The binder covered a surface of the Treponema ribosomal processing cysteine protease Prp where a β-strand runs beside an α-helix. All structures and binding outcomes described here were computed, and none was tested by experiment.

Target sequence: MISVQLARAKDGSLASCRALGHARFAEKGNDIVCSAVTVLLRTTMQALSETEGVFVRLDAPDRGALDFDVSAESAPPESRCALVYAGRFLEAGLASLAREYPHNVELKIQTD

Starting sequence of the 70-residue minibinder: GRHLIMIFQKIKDGFSVFVRVEDEDGNETEAEVTAASLEDAFDLAAEYYKEEGDFDAYDYIKLIKNALIQ

In the starting model, the binder's first strand paired with the target strand through backbone hydrogen bonds to V56 and L58, and its second helix lay against nonpolar target residues including M45 and L58. Each candidate carried one substitution and was compared with the parent sequence, meaning the best design up to that point.

The first candidate, Q9D, replaced a glutamine in the binder's first strand that rested against target F55. In this binder, Q9D was predicted to reduce binding sharply. No reliable bound arrangement emerged. Aspartate may have been too short to cover the aromatic ring, while also bringing a negative charge close to it.

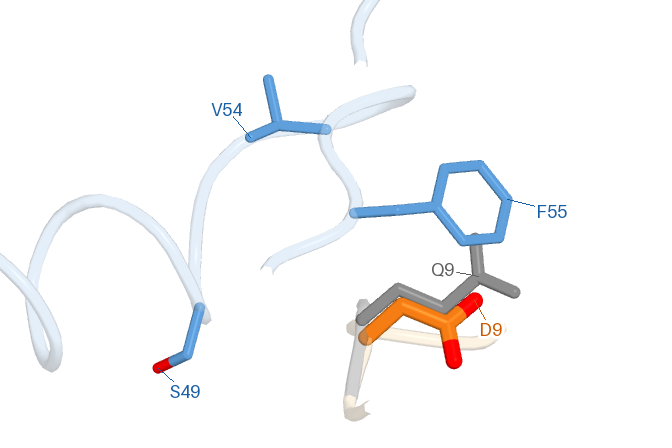
Binder Q9D, with the old side chain in gray, the new one in orange and target S49, V54 and F55 in blue. Dashes in these pictures mark polar contacts in a single prediction; the discussion ignores those that don't recur across predictions.

Q9K changed the same glutamine beside target F55. Computed affinity after Q9K stood about level with that of the parent sequence, which was retained. Lysine preserved the F55 contact, probably because its methylene groups can lie along a ring much as those of glutamine do.

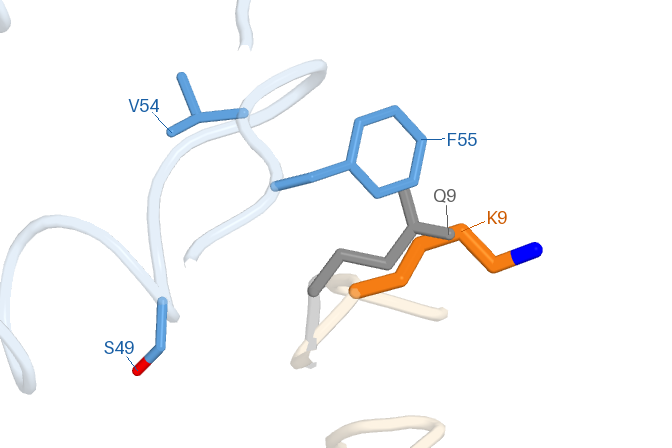
Binder Q9K beside target S49, V54 and F55.

Q9V put a small nonpolar residue in place of the glutamine touching target F55. The mutant was expected to bind the target far less avidly than the parent sequence. It could not be placed on the target with confidence. Together, the three variants suggested that length and flexibility mattered more here than hydrophobicity, and Q9 was kept.

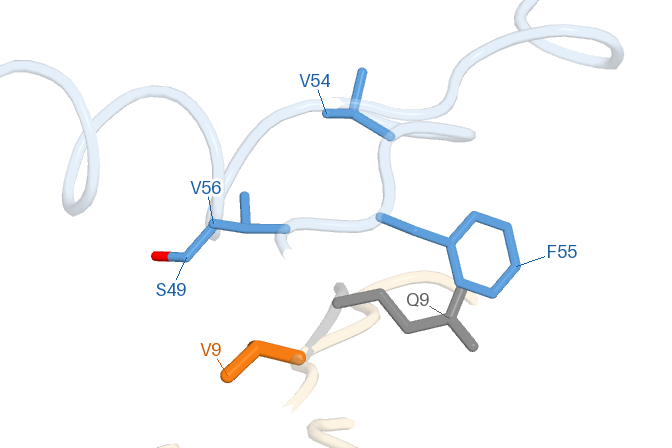
Binder Q9V, laid onto the parent's pose, with target S49, V54, F55 and V56.

I5V shortened a first-strand isoleucine that leaned on target R57. After I5V, the binder was predicted to bind much as before, and the substitution was not adopted. Valine still reached R57, so the extra carbon of isoleucine appeared to contribute little.

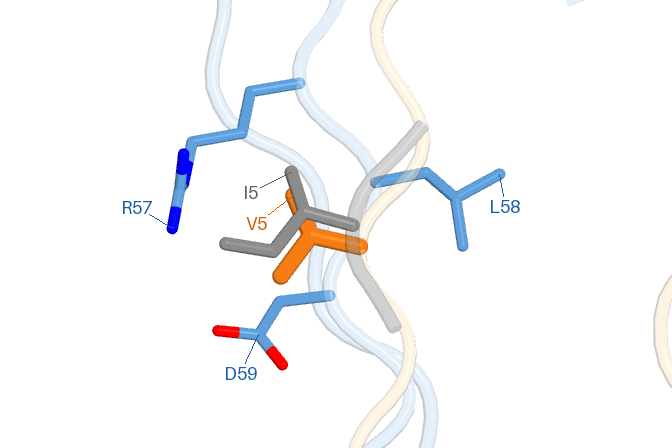
Binder I5V with target R57, L58 and D59.

F8R replaced a first-strand phenylalanine that touched target S49 and V56 and shared a backbone hydrogen bond with the latter. In this binder, the substitution greatly reduced predicted binding. The model gave no dependable complex. The ring had bridged the target's helix and strand, a sheltered position that probably suited a charged group poorly.

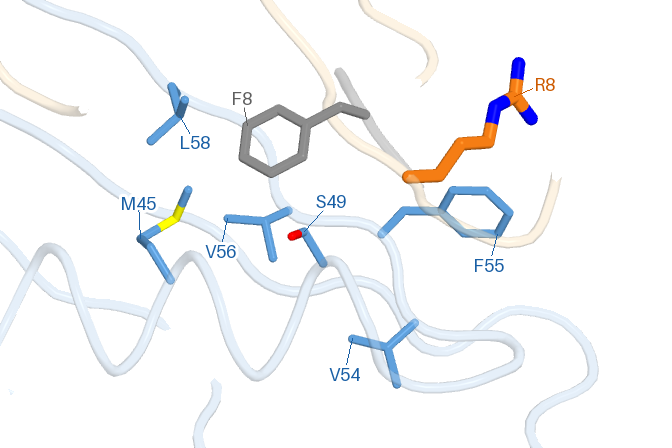
Binder F8R among target M45, S49, V54, F55, V56 and L58.

L38F enlarged a leucine in the binder's first helix that only grazed target S49. Modelled affinity after L38F stood far above that of the parent sequence, and this candidate became the parent. F38 lay against M45 and Q46 of the target helix, apparently filling space that leucine had left open. Elsewhere, binder F15 reached target S49, binder I64 met target A60, and the backbone of binder L68 formed a hydrogen bond with target R42. Binder Y60 and L63 lost their respective contacts with target A60 and A26.

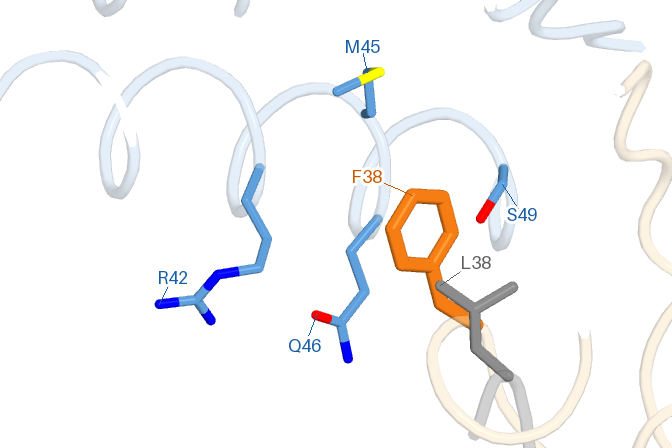
Binder L38F, with the old binder laid onto the new pose, near target R42, M45, Q46 and S49.

I69F altered a residue at the end of the binder's second helix that contacted target R42. The mutant was expected to bind more avidly than the parent sequence, and I69F was carried forward. F69 remained against R42, although binder L68 lost contact with target M45. An aromatic face can interact favorably with the positive charge of arginine, which may account for the gain.

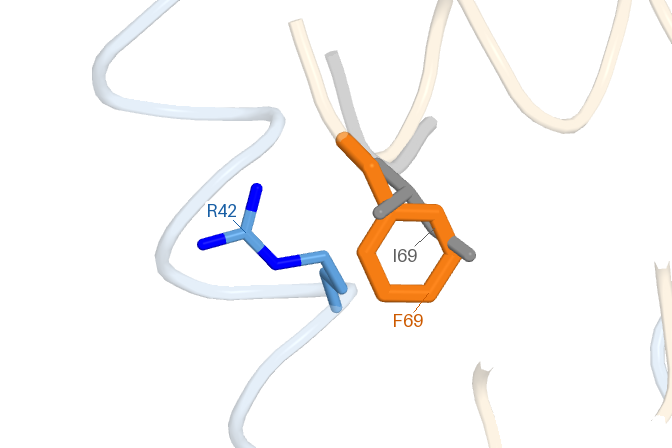
Binder I69F beside target R42.

F42I, made in the L38F+I69F parent, replaced a first-helix phenylalanine resting on target L58. After F42I, the binder was predicted to bind much more loosely. Isoleucine made no persistent contact with the target, suggesting that the reach of the ring was needed to meet this nonpolar patch.

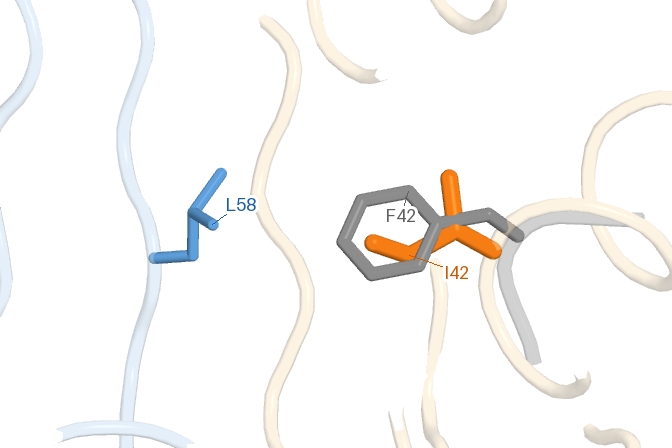
Binder F42I with target L58.

M6K changed a first-strand methionine whose backbone was hydrogen-bonded to that of target L58. In this binder, M6K strongly reduced computed binding. Lysine lacked that bond and only brushed target V56 and R57, while binder H3 lost its hold on target D59 and P61. New contacts from binder Y60 to target D59 and from binder L68 to target M45 did not compensate. A charge in nonpolar surroundings probably disturbed the strand pairing.

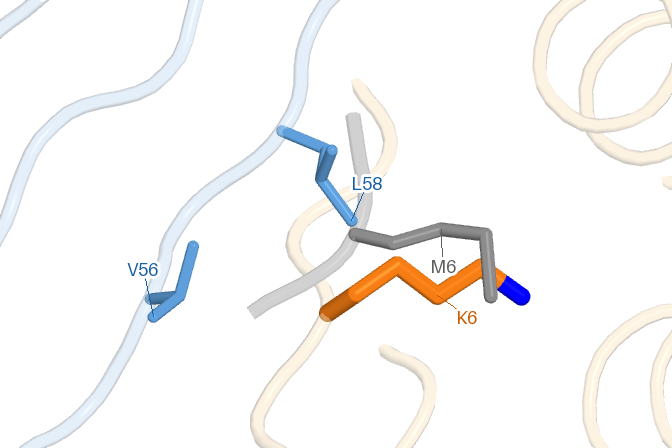
Binder M6K with target V56 and L58.

I7V trimmed a first-strand isoleucine lying against target F55 and R57. Predicted affinity after I7V stood roughly level with that of the parent sequence, which was left unchanged. Valine kept both contacts, and binder L63 regained target A26. Both side chains are β-branched and suit a strand, which may explain the tolerance.

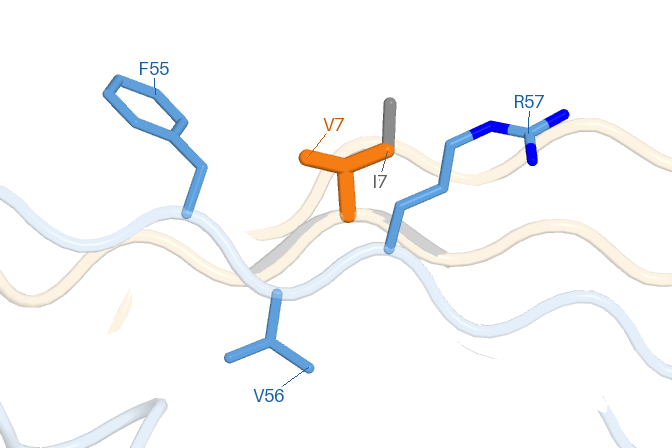
Binder I7V beside target F55, V56 and R57.

I64S placed a small polar residue in the second helix, where isoleucine had touched target A60. The mutant was expected to bind far less avidly than the parent sequence. Serine scarcely reached target A60 and L66, and the binder shifted. Binder F38 and Y60 found additional contacts, but binder I7, F8 and L68 lost their respective links to target F55, S49 and R42. The nonpolar bulk of I64 seemed to help hold the binder in position.

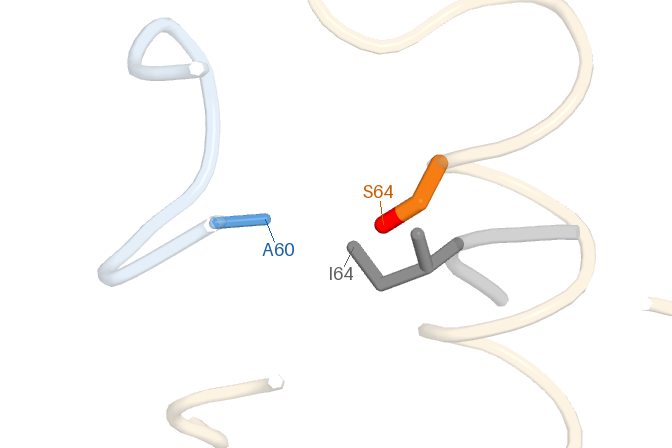
Binder I64S with target A60.

A67L enlarged a second-helix alanine that made only glancing contact with target T38. After A67L, the binder was modelled as binding much more loosely. Leucine met target L66 and its backbone formed a hydrogen bond with target R42, but binder F38 left target M45 and Q46 for S49. Although other contacts also formed, the added bulk probably pushed that ring out of its favorable seat.

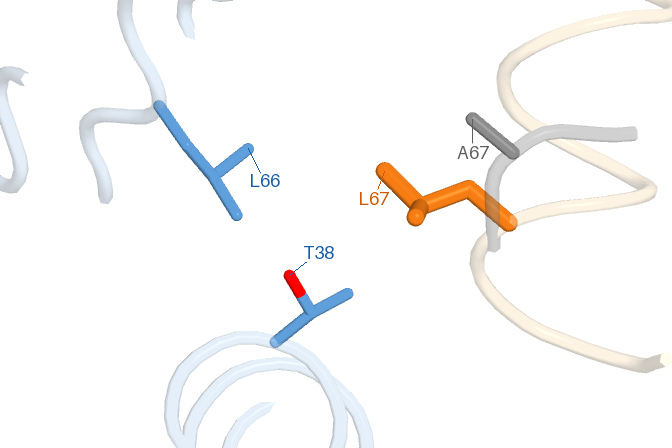
Binder A67L, with the old binder laid onto the new pose, near target T38 and L66.

F38T removed the first-helix ring that covered target M45 and Q46. In this binder, F38T reduced predicted binding. Threonine formed a hydrogen bond with Q46 but no longer touched M45, and binder F8 lost its side-chain contacts with target S49 and V56. The polar bond apparently could not replace the lost nonpolar surface.

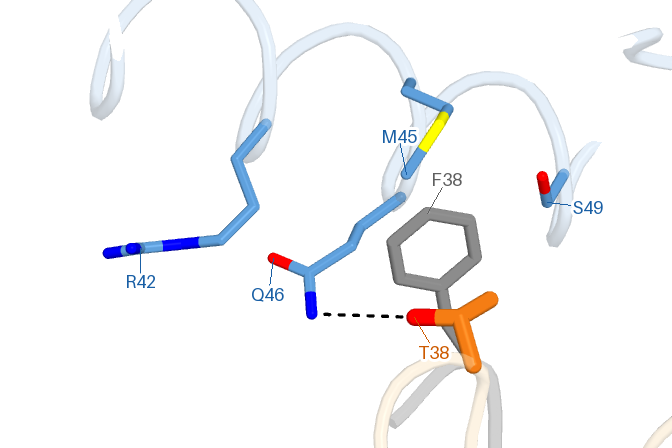
Binder F38T with target R42, M45, Q46 and S49.

F38Y added a hydroxyl to the same ring over target M45 and Q46. Computed affinity after F38Y stood far below that of the parent sequence. Tyrosine instead lay against target S49 and formed a hydrogen bond with its backbone. The binder shifted, gaining some contacts but separating its F15 from target S49 and E50 and its F42 from target L58. The site occupied by phenylalanine probably offered the hydroxyl neither room nor a partner.

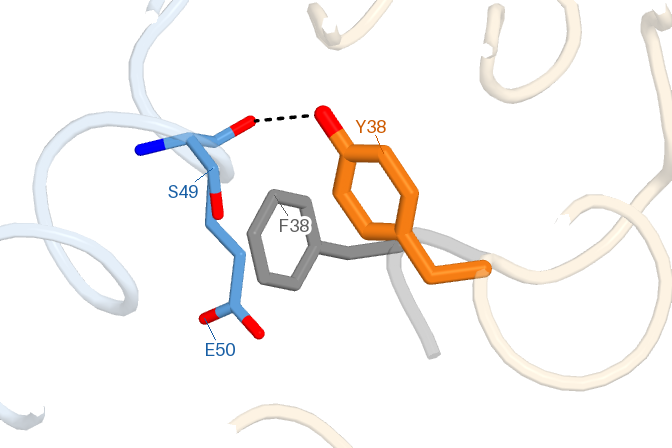
Binder F38Y, with the old binder laid onto the new pose, near target S49 and E50.

R2L changed a loop arginine near the binder's N-terminus that lightly touched target A60, P61 and D62. The mutant was expected to bind about as well as the parent sequence and was not carried forward. Leucine skimmed the same residues, suggesting that charge mattered little at this peripheral position.

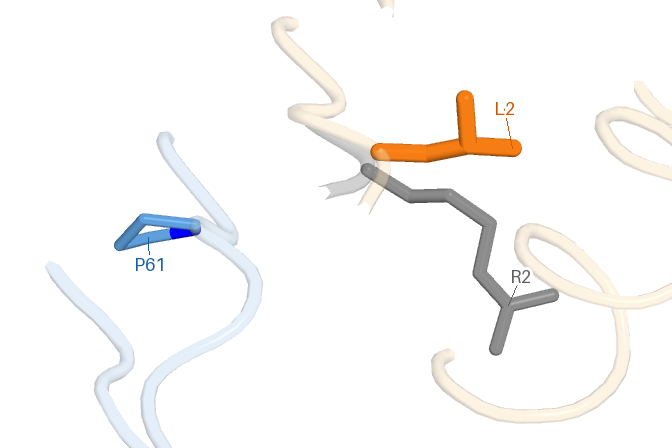
Binder R2L near target P61.

L68F replaced a second-helix leucine that contacted target L66 and made a hydrogen bond through its backbone with target R42. After L68F, the binder was predicted to bind more loosely. Phenylalanine kept both interactions and also reached target T38, M45 and L58, so the contacts alone did not explain the decline. Crowding by the larger ring was one possibility.

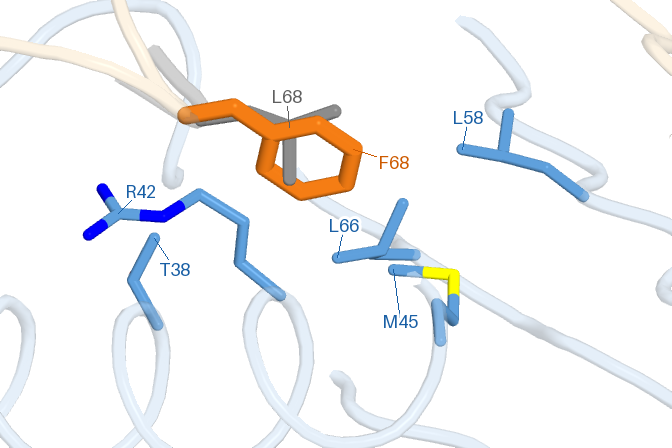
Binder L68F among target T38, R42, M45, L58 and L66.

L4E introduced an acidic residue at a first-strand leucine whose backbone paired with target A60. In this binder, L4E markedly reduced modelled binding. Glutamate lost the hydrogen bond and made only faint contact with target L58, D59 and A60, although binder F8, K10 and Y60 gained interactions. As with M6K, a charge on this face of the strand may have loosened the backbone pairing.

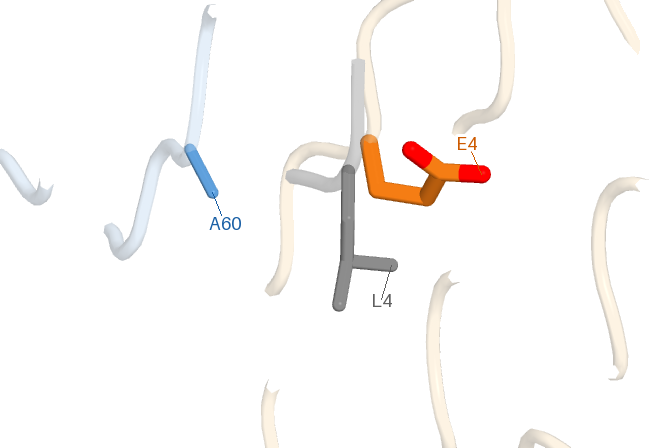
Binder L4E beside target A60.

F15L replaced a phenylalanine in the binder's second strand that lay against target S49 and E50. Predicted affinity after F15L stood above that of the parent sequence, and the substitution was kept. Leucine held both contacts, and binder K10 regained a backbone hydrogen bond with target S49. The smaller side chain may have allowed a closer fit, though that bond had also appeared in unfavorable candidates and could not alone explain the gain.

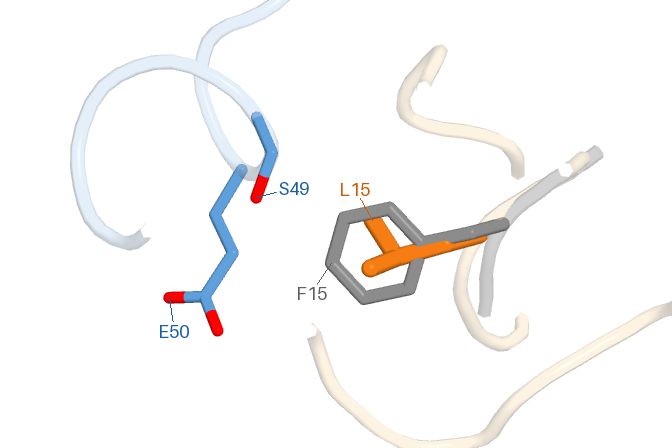
Binder F15L with target S49 and E50.

The best design overall was F15L+L38F+I69F, which had a confidently modelled interface and was predicted to bind far better than the starting sequence.

Final sequence: GRHLIMIFQKIKDGLSVFVRVEDEDGNETEAEVTAASFEDAFDLAAEYYKEEGDFDAYDYIKLIKNALFQ

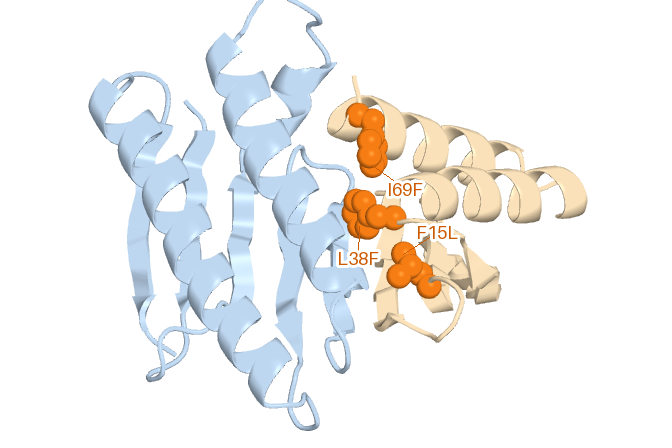
The whole final complex, with the target in pale blue, the binder in pale orange and the side chains of F15L+L38F+I69F as orange spheres.

Taken together, the predictions favored a binder that paired its first strand with target V56, L58 and A60 and covered the adjoining helix with closely fitted nonpolar side chains. Along that strand, they favored hydrophobic residues over charged ones at binder positions 4, 6 and 8, and a long, flexible glutamine or lysine at position 9 against target F55. Binder positions 5 and 7 accepted either isoleucine or valine, and position 2 either arginine or leucine.

Beyond the strand, the models preferred phenylalanine at binder position 38 against target M45 and Q46, at position 42 against target L58, and at position 69 against target R42. They favored medium-sized aliphatic residues at binder positions 15, 64 and 68, and a small alanine at 67. They argued against short side chains at position 9, smaller ones at 42 and 64, hydroxyl-bearing ones at 38, and extra bulk at 67 or 68, even where such a substitution created new contacts.